User: The target is a transcriptional regulator from the Bacteroidota/Chlorobiota group.

Target sequence: MITRRDVFQAIADPTRREIIHLLSRRSHNLSGVVDQFRVSRPAIAKHLRILAECGLVEVREEGREKFFHARLEGLREVADWTEQYKAFWTRKLDALGEYLEQSASRSKKSKTVRSKTKKKKT

Starting binder: QMSEELRESIKSLLMRYLRRKYGFDDDYYDVMSEAIDDFLDELDETLSEEELYSLNFFVWEQVKRQ

Predicted complex (target, then binder):
């Protein structure tokens, strides 16, 4: 059945996002992934299992080792679904950014009046 | 309603996004944190968890593309 929620939950974890990034550049065996993180080997193995179960990672046996490959088609499917929200989120994030720019400008003007009144000459 | 894990993820990603796009630095952390909390509180009142997951994915895509 649909796994969109499973993919969303899988990528809500920052370590799993970094694992996907790592594997998108090239495949690694378990030790190769573990070496990149300050997380225990069992924890990395669990992350990889979660990613494999939701279809974001493919496990291939190459000789006596298992190699992990990014399978980004699951992300593409979620991205296609979220495309309908792209304009909405863009507007919301732009409004947030503009609000913060105005707040920073007001704070800067207030500090300038108090601490840097001598500096205005040009 | 937004889980604690999802909220932390979106907030972390929004911090990275805002710093990169608008040049805000660590001096504005408290201002950004408060604005993001208000933003997420409003969205949590009006949107489903799945729609909030879509925000998480959208911001991650923006940060990832750099």
């Amino acid at each position: 059945m649909i796994t969109r929620r499973d993919v969303f939950q899988a990528i809500a974890d920052p370590t799993r996002r970094e694992i996907i990034h790592l594997l998108s550049r090239r495949s690694h065996n378990l030790s190769g992934v573990v070496d990149q993180f300050r997380v225990s080997r069992p924890a990395i193995a669990k992350h990889l299992r979660i990613l494999a179960e939701c279809g974001l990672v493919e496990v291939r046996e190459e000789g006596r080792e298992k190699f992990f490959h990014a399978r980004l088609e699951g992300l593409r499917e979620v991205a296609d679904w979220t495309e309908q929200y792209k304009a909405f989120w863009t507007r919301k994030l732009d409004a947030l950014g503009e609000y913060l720019e105005q707040s920073a400008s007001r704070s800067k003007k207030s500090k300038t009046v108090r601490s840097k009144t001598k500096k205005k000459k040009t | 309603q937004m889980s604690e894990e999802l909220r932390e993820s979106i907030k972390s990603l929004l911090m990275r996004y805002l710093r990169r796009k608008y040049g805000f630095d660590d001096d504005y952390y408290d201002v950004m944190s408060e604005a993001i909390d208000d933003f997420l509180d409003e969205l949590d009142e009006t949107l489903s968890e799945e729609e909030l997951y879509s925000l998480n994915f959208f911001v991650w895509e923006q940060v990832k593309r750099q």

Model: Every structure and binding verdict here is a prediction from a modeled interface, not a measurement.

User: The starting binder is our reference. Its F58, in helix 3, rests against the target's K86, W89 and L93. How would binding shift with F to K at position 58?

Model: It would likely weaken greatly. No reliable bound arrangement emerges, probably because a charged lysine replaces a ring in a largely nonpolar patch, beside the target's positive K86.

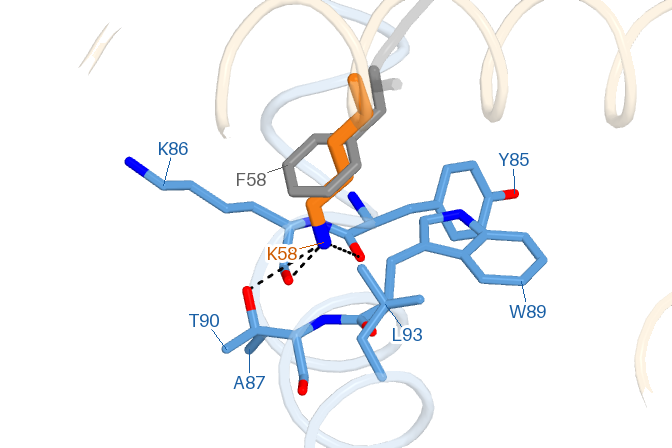
F to K at position 58 near the target's K86, W89 and L93, with the old side chain gray, the new one orange and target residues blue. Here and below, any dashes link polar atoms that lie close in one sampled model; the text follows the consensus of the predictions, so the two can differ.

User: The binder's Y17, in helix 1, touches the target's L93. Weaker or stronger with Y to A at position 17?

Model: Neither, by prediction. Alanine loses the contact and a few others slip, but the binder's L14 now reaches L93, perhaps compensating.

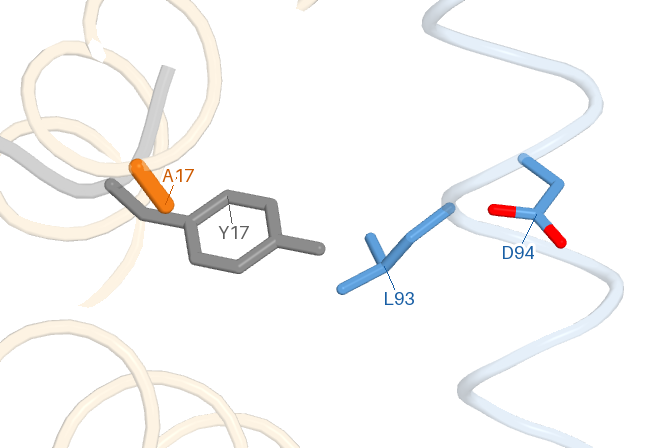
Y to A at position 17, with the target's L93 and D94.

User: How would Y to F at position 17, the same spot against the target's L93, change the interaction?

Model: It likely wouldn't. Phenylalanine keeps that contact. Together with alanine, this suggests that neither the hydroxyl nor the ring is essential.

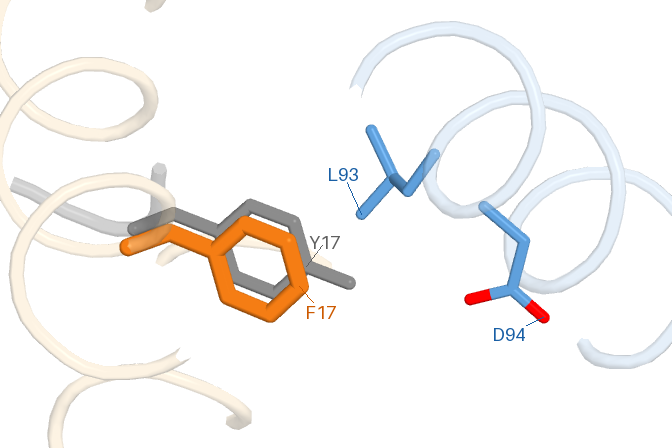
Y to F at position 17, with the target's L93 and D94.

User: The binder's F39, in helix 2, lies against the target's K92, L93 and L96. Is F to M at position 39 likely to make it stickier?

Model: Yes, likely stickier, and this mutant becomes the reference. Methionine touches only L96, while the binder's V59 gains the target's L93. A flexible side chain may let its neighbors settle better than a rigid ring does.

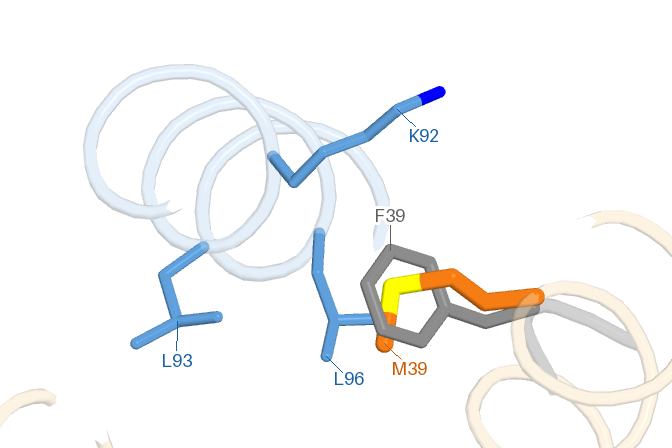
F to M at position 39, with the target's K92, L93 and L96.

User: The binder's A35, in helix 2, meets the target's Y99 and L100, and its Y53, in helix 3, meets F8 and Q9. Do A to Y at position 35 and Y to M at position 53 make a better binder?

Model: No, a far poorer one is predicted. Y35 touches the target's L96 and Y99, M53 keeps only F8, and the binder's K21 loses its salt bridge to the target's D94. Crowding at 35 or lost ring packing at 53 could be responsible.

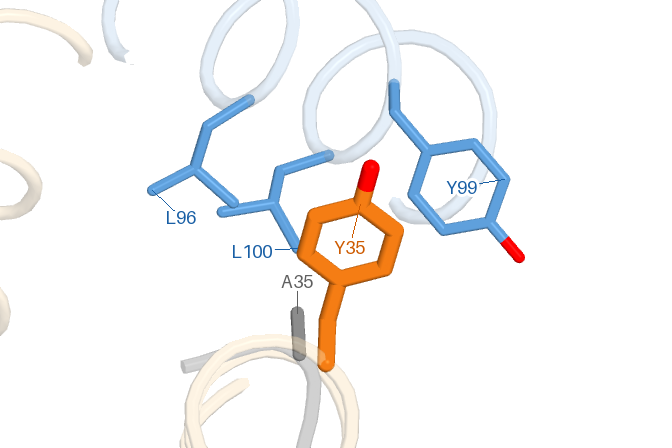
A to Y at position 35, with the target's L96, Y99 and L100.

User: The binder's L55, in helix 3, leans on the target's W89. Does L to F at position 55 sacrifice binding strength?

Model: Yes, predicted strength falls. The ring keeps W89 and reaches L93, but the binder's V59 loses L93 and the K21 salt bridge breaks. The extra bulk seems to displace existing contacts.

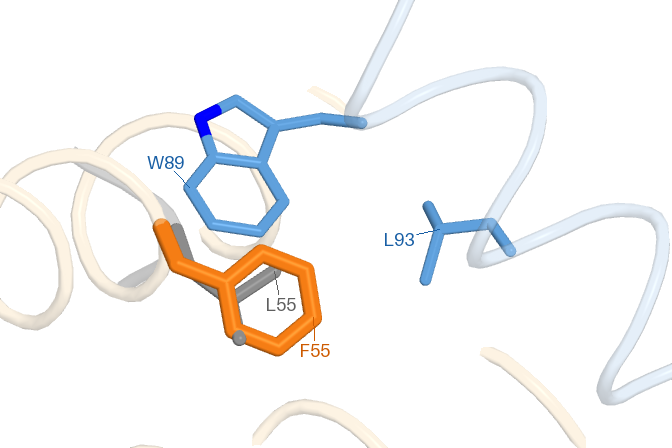
L to F at position 55, with the target's W89 and L93.

User: The binder's L6, in helix 1, has no lasting contact with the target. How would binding shift with L to F at position 6?

Model: It would likely weaken. The ring reaches the target's A12, and the binder's F57 regains the target's F8, so the contacts don't explain the decline.

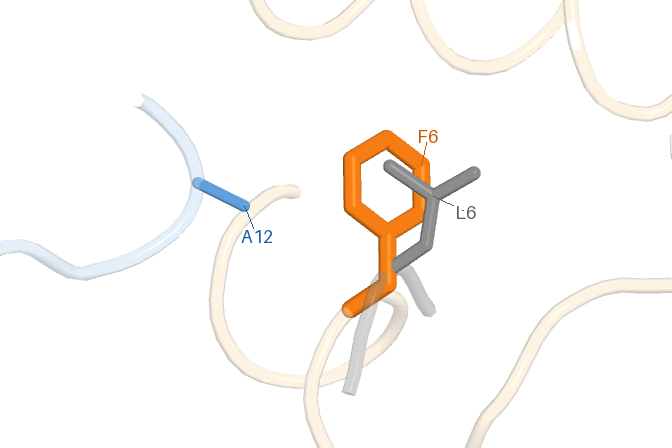
L to F at position 6, with the target's A12.

User: The binder's L13, in helix 1, sits against the target's R17. Weaker or stronger with L to F at position 13?

Model: Much weaker, by prediction. Phenylalanine makes no stable contact, and the binder's W60 loses the target's I11. The ring may not fit where leucine does, unsettling nearby packing.

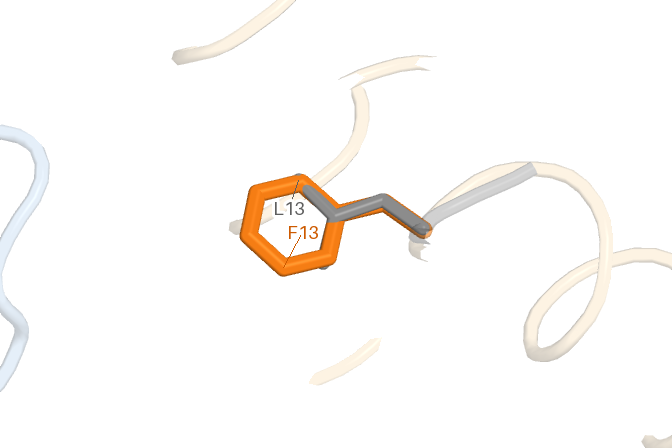
L to F at position 13, with the old binder laid onto the new pose and no target residue close enough to draw.

User: The binder's E49, in helix 3, forms a salt bridge with the target's R5. How would E to V at position 49 change the interaction?

Model: Probably very little. Valine only grazes R5, so that bridge appears dispensable.

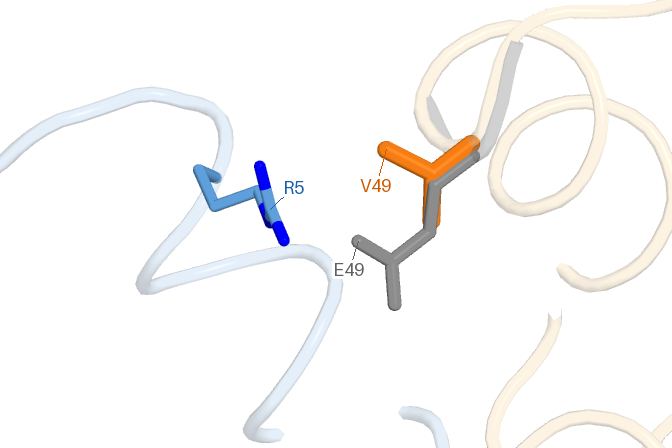
E to V at position 49, with the target's R5.

User: The binder's L18, in helix 1, contacts the target's L96 and L100. Its E50, in helix 3, forms a salt bridge with the target's R4 and touches F8 and W81. Are L to P at position 18 and E to I at position 50 likely to make it stickier?

Model: No, likely far less sticky, with no dependable placement on the target. Proline can disrupt a helix and isoleucine cannot form the salt bridge, so either mutation could be to blame.

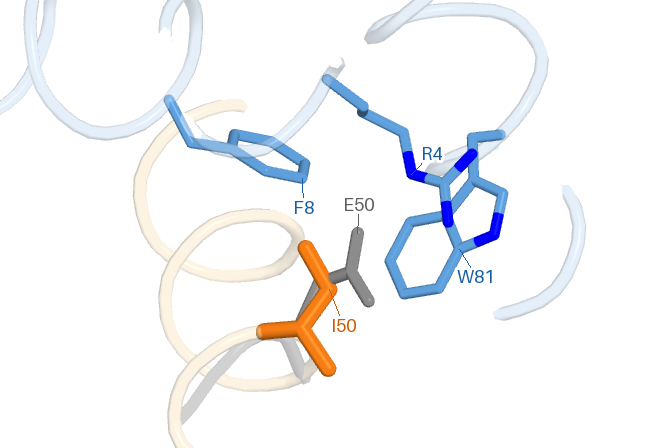
E to I at position 50, with the mutant laid onto the earlier design's pose beside the target's R4, F8 and W81.

User: The binder's S54, in helix 3, touches the target's W81 and T82 and hydrogen-bonds to W89. Does S to P at position 54 make a better binder?

Model: No, the prediction is far poorer. Proline contacts the target's F8 and W81 but loses the hydrogen bond, and it probably distorts a helix that carries much of the interface.

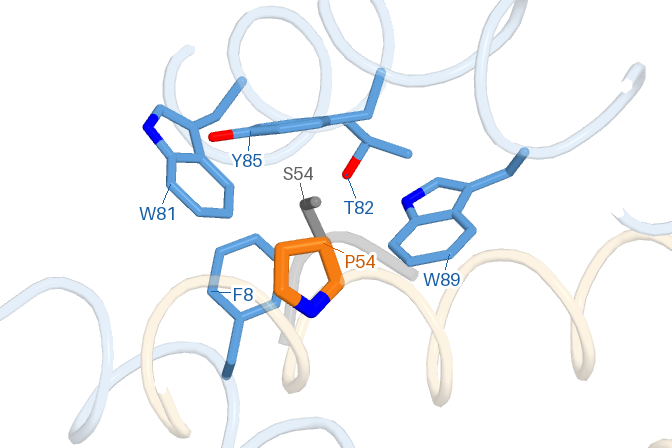
S to P at position 54, with the target's F8, W81, T82, Y85 and W89.

User: The reference still pairs its E49 with the target's R5. Does E to R at position 49 sacrifice binding strength?

Model: Yes, the predicted loss is large. Two positive side chains now sit close together. Since valine is tolerated, repulsion is a likelier cause than the missing bridge.

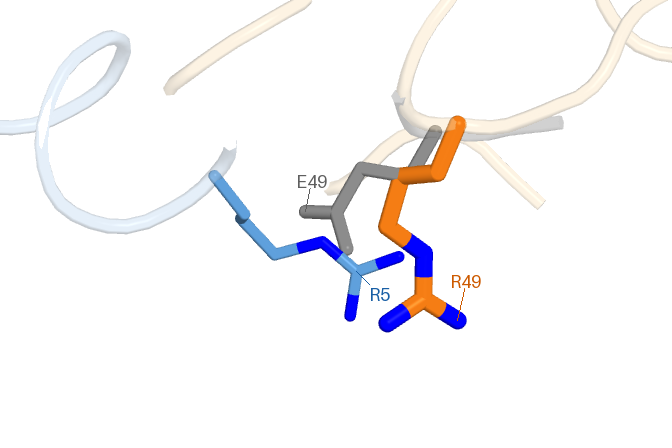
E to R at position 49, with the target's R5.

User: The binder's R16, in helix 1, just brushes the target's E18, and its loop residue L47 rests on the target's W89. How would binding shift with R to E at position 16 and L to N at position 47?

Model: It would probably strengthen, and both mutations enter the reference. E16 has no persistent contact, N47 only skims the target's F88 and W89, and the K21 salt bridge disappears. The contacts don't explain the gain, and neither mutation can be credited alone.

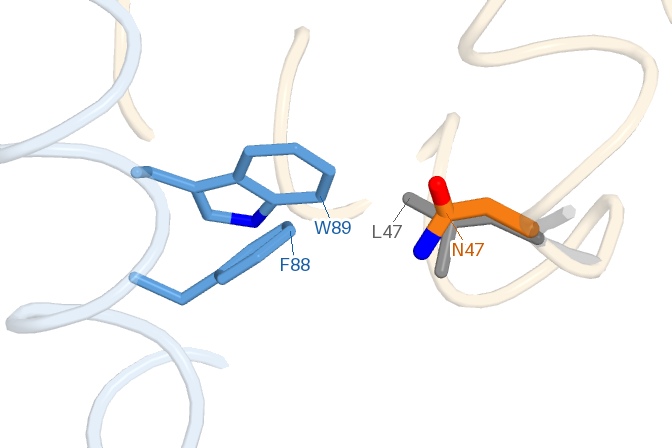
L to N at position 47, with the target's F88 and W89.

User: The binder's L18 still touches the target's L96 and L100, and its E50 meets R4 and W81. Weaker or stronger with L to Y at position 18 and E to Q at position 50?

Model: Much weaker, by prediction. Y18 hydrogen-bonds to the backbone of the target's L93 and spreads over L93, L96, G97 and L100, while the binder's A35 and V59 lose contacts. Q50 keeps W81 but not the R4 bridge. Crowding, lost charge or both may matter.

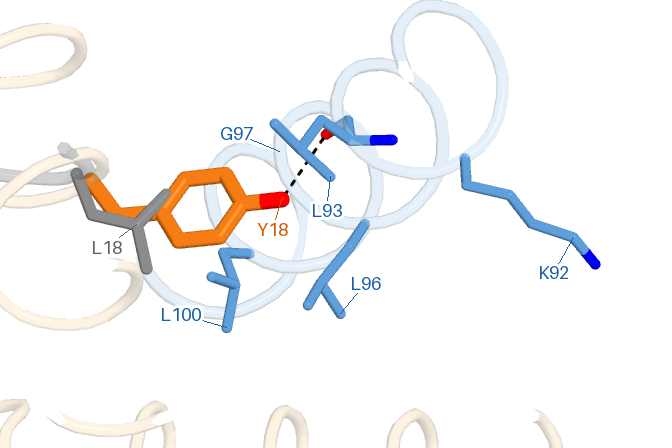
L to Y at position 18, with the target's K92, L93, L96, G97 and L100.

User: The binder's D30, in helix 2, makes no regular target contact, while its E50 pairs with the target's R4. How would D to E at position 30 and E to Y at position 50 change the interaction?

Model: They would likely weaken it sharply. E30 stays out of contact. Y50 hydrogen-bonds to R4 and touches the target's R5, F8 and W81. The lost salt bridge is the likelier cause, though position 50 never changes alone.

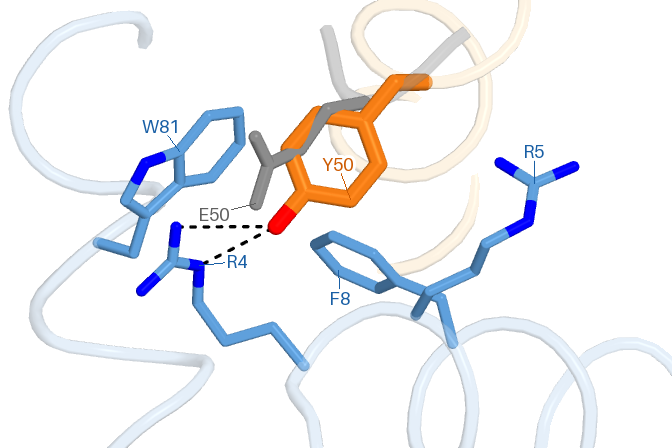
E to Y at position 50, with the target's R4, R5, F8 and W81.

User: The binder's N56, in helix 3, only lightly touches the target's I11, A12 and R17. Is N to L at position 56 likely to make it stickier?

Model: Yes, likely stickier, and this mutant becomes the reference. Leucine settles onto I11 and A12, a nonpolar surface that plausibly suits it better than a polar amide. The binder's Y28 also gains the target's L100 and S103, although its S9 loses a hydrogen bond to the target's R17.

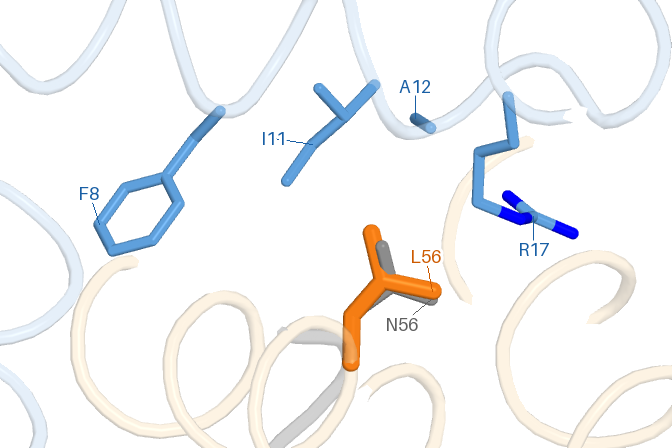
N to L at position 56, with the target's F8, I11, A12 and R17.

User: The reference keeps L18 against the target's L96 and L100. Does L to V at position 18 make a better binder?

Model: No, they're predicted to be on par, so the reference stands. Valine keeps both contacts, suggesting that a smaller nonpolar side chain suffices.

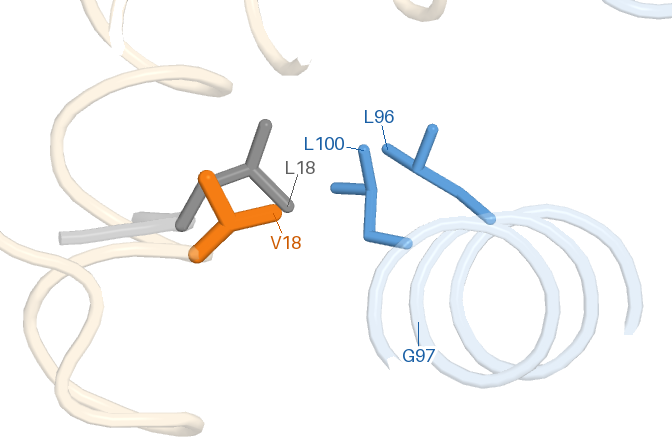
L to V at position 18, with the target's L96, G97 and L100.

User: Which design is best overall, and what does this target want?

Model: The best carries R to E at position 16, F to M at position 39, L to N at position 47 and N to L at position 56. It is predicted to bind far better than the start, with a confidently modeled interface.

Final binder: QMSEELRESIKSLLMEYLRRKYGFDDDYYDVMSEAIDDMLDELDETNSEEELYSLLFFVWEQVKRQ

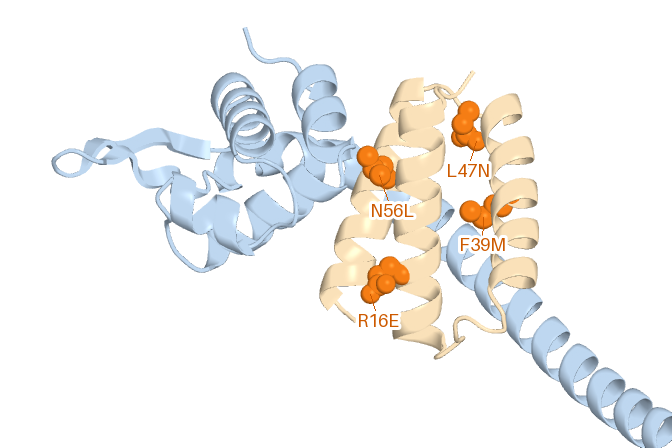
The final complex, with the target pale blue, the binder pale orange and side chains that differ from the start as orange spheres.

The predictions favor a largely nonpolar face centered on the binder's helix 3: F58 against the target's W89 and L93, leucine at 55 against W89, and leucine at 56 against I11 and A12. The binder's F57 and W60 also pack widely, around the target's I11, though neither is mutated. Elsewhere they favor flexible methionine at binder position 39 and leucine or valine at 18, against the target's L96, and leucine at 13 against R17. Position 17 is permissive.

Among polar residues, they favor serine at binder position 54, hydrogen-bonded to the target's W89, and glutamate at 50, paired with R4, although the evidence for 50 comes only from double mutants. Position 49 accepts glutamate or valine.

They disfavor positive charge at binder positions 49 and 58, proline within the helices, and phenylalanine at 6, 13 or 55. Extra contacts from a larger side chain do not by themselves improve predicted binding.